The target was the ACB domain of acyl-CoA-binding domain-containing protein 5 from Arabidopsis thaliana. Its site lay on a mostly helical surface, where a patch of nonpolar side chains was bordered by charged residues and a short loop.

Target sequence: YPERFYAAASYVGLDGSQSSVKQLSSKFSNDTSLLLYTLHQQATLGPCSIPKPSAWNPVEQSKWKSWQGLGTMPSIEAMRLFVKILEEADPGWYP

The starting design was a three-helix minibinder of 82 residues: SLLPRKREVLRFMRQYIATARLSSADRRRFRRIARRFGRALRRLEAVVAAGGGPDAEEEVEDIIDRLYDVHLEFLRLAIAAQ

All complexes described here were modeled, and all outcomes were predicted from those models rather than measured.

At the outset, the binder's third helix supplied most of the interface, laying His71, Leu72, Leu75 and Ile79 across a patch that included the target's Leu34, Leu35, Leu70, Leu81 and Ile85. Each round altered the parent sequence, meaning the best design up to that point, and was judged against it.

The first round introduced F12Y in the binder's first helix, where Phe12 had rested against the target's Gly69. Computed binding went up, and the substitution was kept. Tyr12 formed a hydrogen bond to the backbone of Gly69. Glycine leaves its backbone relatively accessible, so the added hydroxyl probably helped by giving the ring a defined point of attachment.

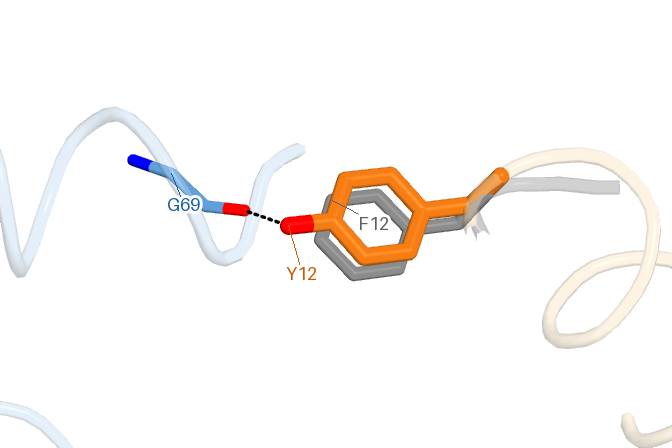
F12Y is shown beside the target's Gly69, with the old side chain in gray, the new one in orange and the target residue in blue. These views use one predicted model apiece and draw its polar contacts as dashes; the text counts only contacts that most of the models share.

Round two combined Y68S and I79W on the third helix. Tyr68 had hydrogen-bonded to the target's Glu77 and lain against Glu77, Arg80, Leu81 and Lys84, while Ile79 had touched the target's Asp31, Leu34 and Leu35. The variant underperformed in silico by a wide margin and was dropped. It could not be placed reliably on the target, so its contacts were unknown. Serine may have removed a broad packing surface, or tryptophan may have crowded a space suited to isoleucine, but the effects could not be separated.

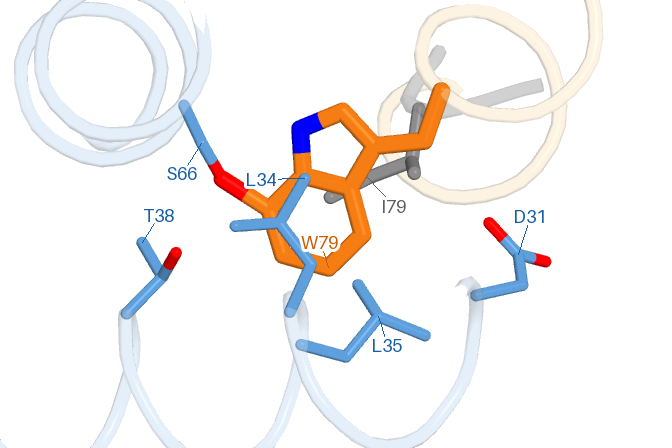
I79W is shown with the target's Asp31, Leu34, Leu35, Thr38 and Ser66.

In round three, Y12H was paired with A78M. Tyr12 had bonded to the backbone of the target's Gly69, whereas Ala78, on the third helix, had no consistent partner. The pair outperformed the parent sequence in silico, and both substitutions were carried forward. His12 preserved the backbone bond and also met the target's Leu70, Met78 reached Gly69, and the binder's Gln82 gained a hydrogen bond to the target's Ser66. Fuller packing around the glycine was a plausible cause, although this round alone could not divide the credit.

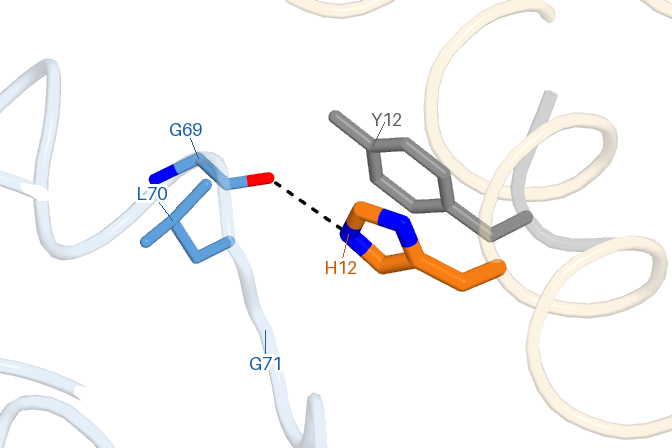
Y12H appears next to the target's Gly69, Leu70 and Gly71.

Round four made A40L in the second helix, where alanine had no lasting contact with the target. Computed binding stayed about level, and the parent sequence stood. Leu40 found no partner either, which probably left its larger nonpolar surface with nothing to contribute. A contact between the binder's Arg5 and the target's Pro74 disappeared without evident cost.

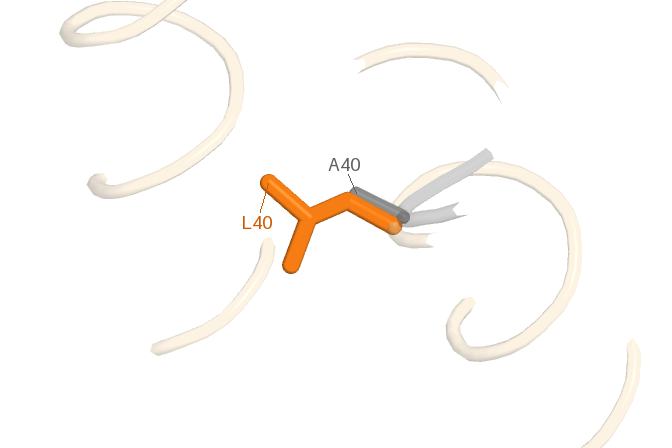
A40L is shown with no target residue near enough to be drawn.

E8Q and S23A came together in round five. Glu8, in the first helix, had hydrogen-bonded to the target's Thr72, and Ser23 sat in a binder loop outside the interface. The variant roughly matched the parent sequence in silico and was not retained. Gln8 kept the bond, suggesting that a neutral amide could serve the threonine as well as a carboxylate, and Ala23 remained unengaged. The binder's Arg5 and His12 lost their packing against the target's Pro74 and Leu70, respectively.

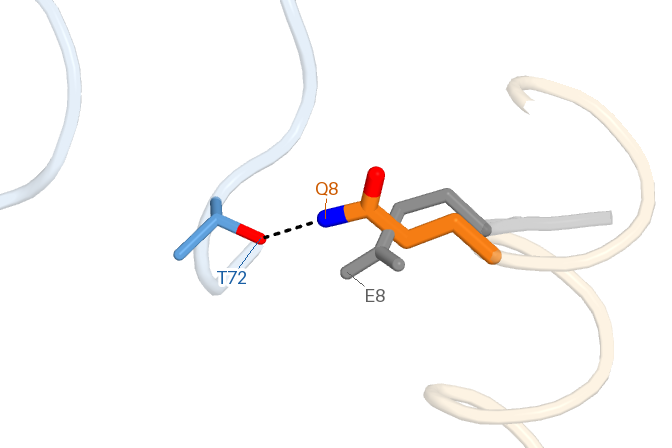
E8Q is drawn alongside the target's Thr72.

Round six tested A80K on the third helix, where Ala80 had only grazed the target's Asp31. There was little change in computed binding, and alanine stayed. Lys80 likewise just brushed the aspartate and formed no salt bridge, so an opposite charge nearby was apparently not enough. Among other shifts, the binder's Gln82 gained a hydrogen bond to the backbone of the target's Lys65, while the binder's Arg76 lost its bond to the target's Thr32.

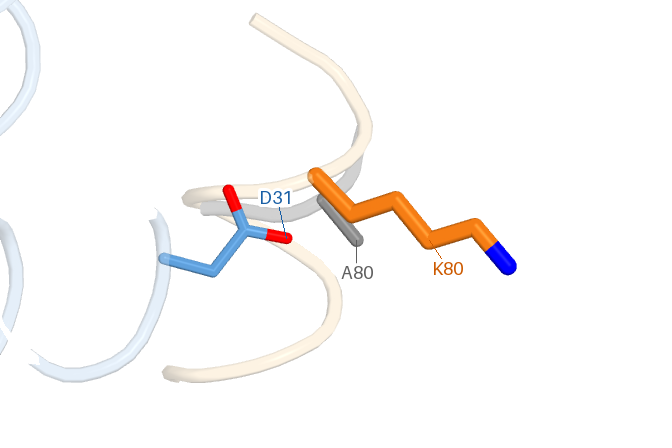
A80K is shown near the target's Asp31.

Round seven reversed a charge with D62R, at a third-helix position that had not engaged the target. The design performed about as well in silico as the parent sequence, which remained in place. Arg62 also made no steady contact, and the sign of a charge outside the interface seemed to matter little here.

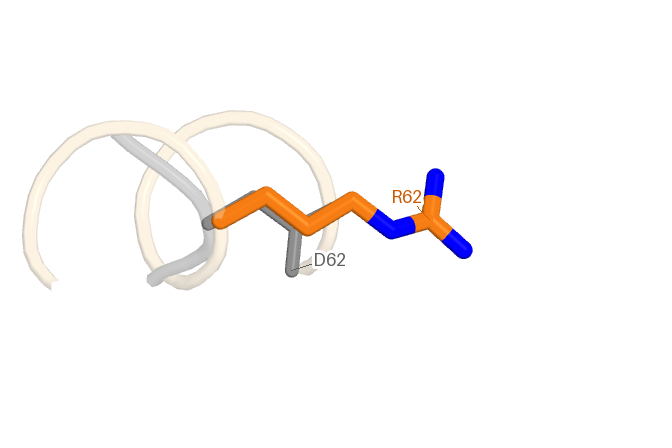
D62R appears without target residues, none being close enough to draw.

In round eight, D65Y replaced a third-helix aspartate that had formed a salt bridge with the target's Lys84 in the starting design but by now only skimmed it. Computed binding held about steady, and the substitution was set aside. Tyr65 made glancing contact with the target's Lys84 and Glu88, probably burying too little of its ring to help. Meanwhile, the binder's His12 exchanged the target's Gly69 and Leu70 for hydrogen bonding and packing with Thr72.

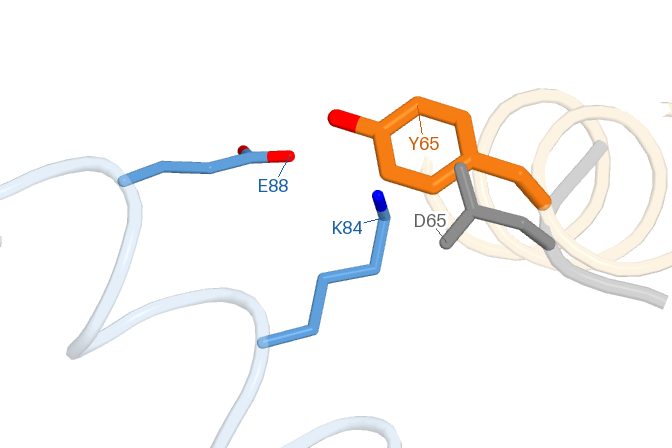
D65Y is shown with the target's Lys84 and Glu88.

Round nine placed D69Q one turn farther along the helix. Asp69 had lain against the target's Lys84 and formed a salt bridge with it, while sitting near the like charge of the target's Glu88. Computed binding went down, so aspartate was retained. Gln69 hydrogen-bonded to Glu88 but no longer held Lys84, and the binder's Tyr68 left the target's Glu77 and bonded to Arg80. The salt bridge was apparently worth more than the new bond and the relief from repulsion, though the change at Tyr68 may have contributed.

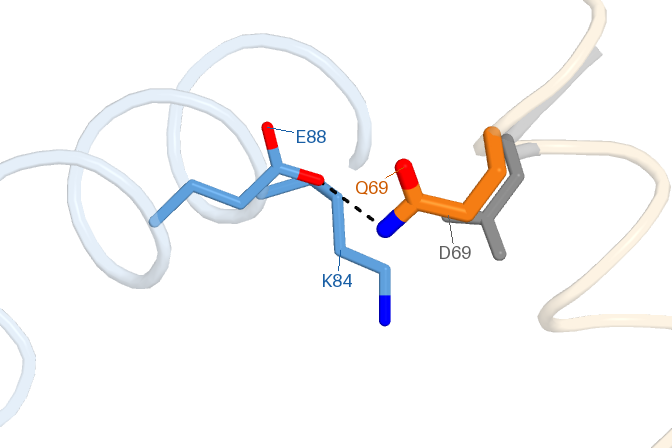
D69Q is drawn beside the target's Lys84 and Glu88.

Round ten applied M78A, restoring the original residue where methionine had touched the target's Gly69. This version underperformed in silico, and Met78 stayed. Ala78 had no stable contact, and the binder also lost the packing of Ile79 against the target's Leu35 and the bond from Gln82 to the target's Ser66. By isolating position 78, the round supported a contribution from methionine in round three, perhaps through seating the end of the third helix.

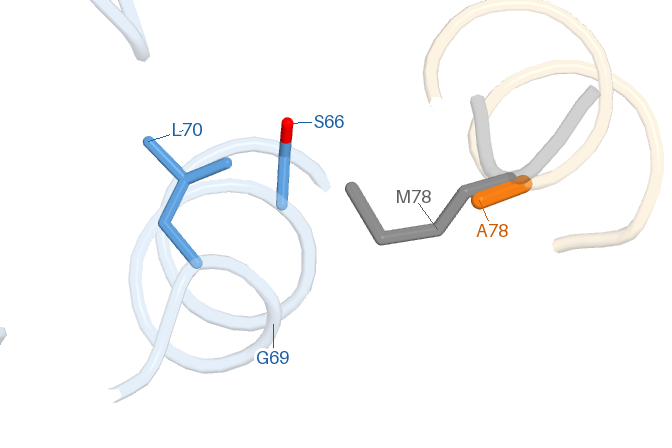
M78A is shown with the target's Ser66, Gly69 and Leu70.

In round eleven, M78V put a short, branched side chain in place of the same methionine beside the target's Gly69. The result was about even in silico, and valine was not adopted. Val78 lacked a steady target contact. The binder's Gln82 gained a bond to the target's Ser62, while His12 released the target's Gly69 and Leu70, and Tyr68 lost its bond to the target's Glu77. Direct contact from position 78 thus seemed dispensable. Nonpolar bulk beyond alanine may have mattered, but the contacts did not clearly explain why valine sufficed.

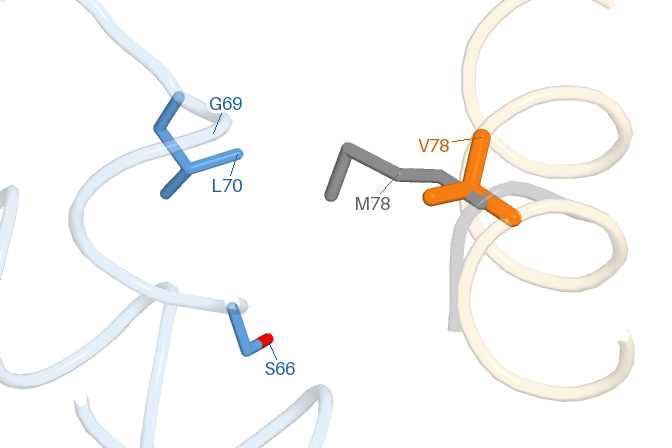
M78V appears with the target's Ser66, Gly69 and Leu70.

Round twelve made H12F, replacing a histidine that had bonded to the backbone of the target's Gly69 and leaned on Leu70. Computed binding was essentially unchanged, leaving the parent sequence as it was. Phe12 made only marginal contact with Gly69, and the binder's Gln82 picked up a bond to the target's Ser62. Despite its apparent benefit in round one, the backbone bond seemed unnecessary in this setting, or its loss was offset elsewhere.

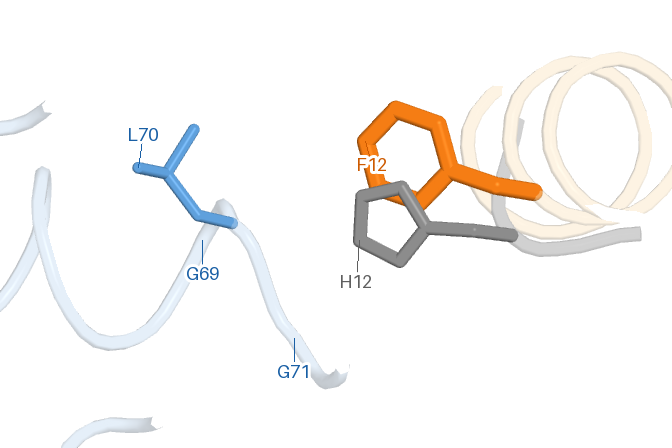
H12F is shown next to the target's Gly69, Leu70 and Gly71.

Round thirteen tried H12L, removing the same histidine from its place against the target's Gly69 and Leu70. The design outperformed the parent sequence in silico and succeeded it. Leu12 settled against the target's Met73, and the binder's Val9 gained contact with the target's Glu77. A branched aliphatic side chain can fit closely against a flexible methionine and has no polar group to dehydrate. That fit probably mattered more than hydrophobicity alone, since phenylalanine had brought no such gain.

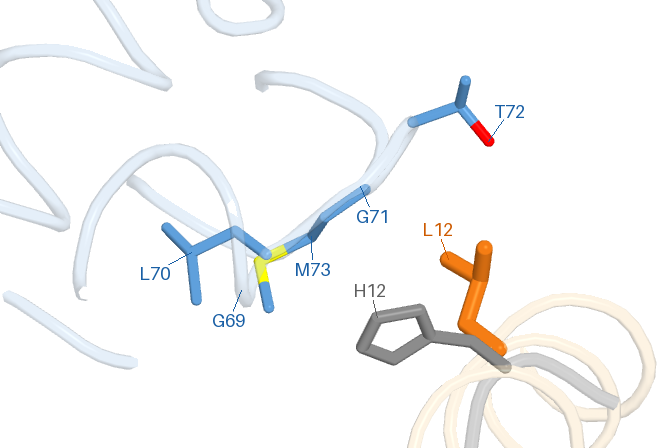
H12L is drawn with the target's Gly69, Leu70, Gly71, Thr72 and Met73.

Round fourteen introduced A50R in the second helix, at an alanine with no regular target partner. Computed binding remained comparable, and the substitution was not kept. Arg50 stayed out of the interface too, the likely reason for its indifference. Elsewhere, the binder's Arg11 gained a hydrogen bond to the target's Thr72 as Gln82 lost one to the backbone of the target's Ser62.

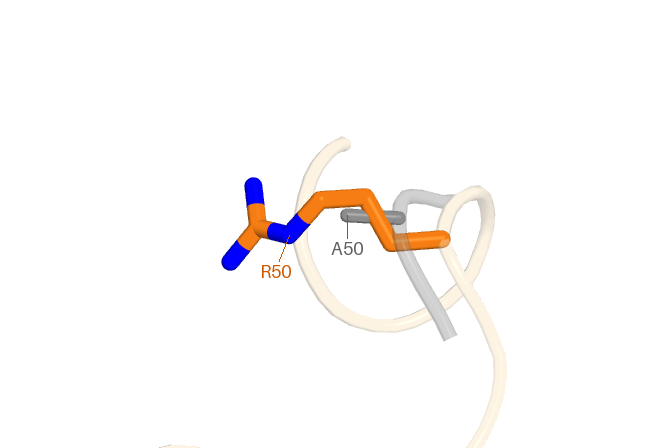
A50R is shown with no target residue within drawing range.

P4A and E8A, both in the first helix, made up round fifteen. Pro4 had no persistent target contact, and Glu8 now only brushed the target's Thr72. The variant was on a par with the parent sequence in silico, and neither substitution was carried forward. Neither alanine engaged the target. Together with round five, this suggested that the side chain at position 8 added little to the interface.

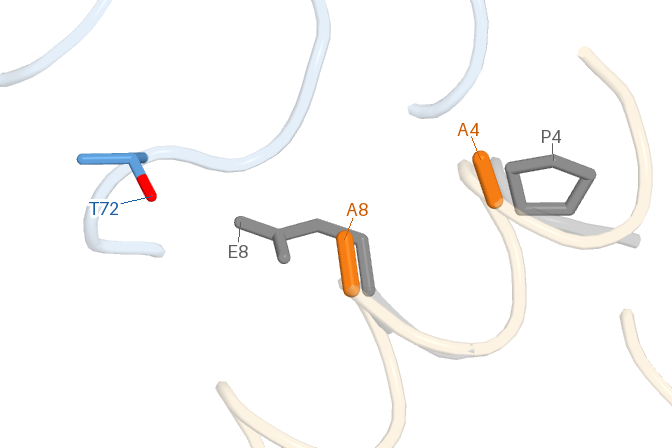
E8A and P4A are shown with the target's Thr72.

Round sixteen made D69W, replacing the aspartate that paired with the target's Lys84 close to Glu88. Computed binding went down sharply, and the variant was discarded. Trp69 lay against both target residues, and the binder's Arg76 gained a salt bridge to Glu88. However, the binder's Tyr68 lost its packing with Lys84, and Gln82 its bond to the backbone of the target's Ser62. As with glutamine, losing the charge pair at position 69 was the likely cause, and the bulky indole may have added to the cost by disturbing its neighbors.

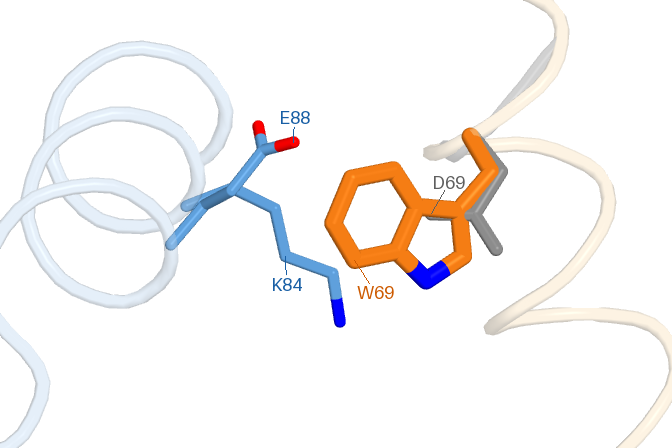
D69W appears beside the target's Lys84 and Glu88.

The best design overall came from round thirteen. It differed from the start only by F12L and A78M, yet far outperformed it in silico, and its interface was predicted with confidence.

Final sequence: SLLPRKREVLRLMRQYIATARLSSADRRRFRRIARRFGRALRRLEAVVAAGGGPDAEEEVEDIIDRLYDVHLEFLRLMIAAQ

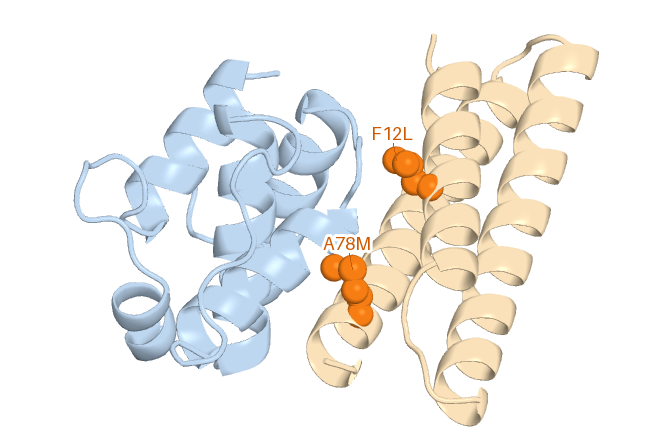
The whole final complex is shown with the target in pale blue, the binder in pale orange and the side chains that differ from the start as orange spheres.

The predictions favored a binder whose third helix covered the target's Leu34, Leu35, Met73, Leu81 and Ile85 with the rings and aliphatic side chains of Tyr68, His71, Leu72, Leu75 and Ile79. At the rim, the binder's Arg5 and Lys6 paired with the target's Glu77, and Arg76 and Gln82 hydrogen-bonded to the target's Thr32 and Ser66, respectively. None of these binder positions was varied alone. The clearest preferences were for leucine at position 12 against the target's Met73, aspartate at 69 opposite the target's Lys84, and a nonpolar residue larger than alanine at 78, where methionine and valine performed similarly. The models disfavored an uncharged residue at 69, especially tryptophan, as well as alanine at 78 and the combination of Y68S with I79W. Adding charge or bulk at positions that merely skimmed the target or missed it altogether brought no predicted gain.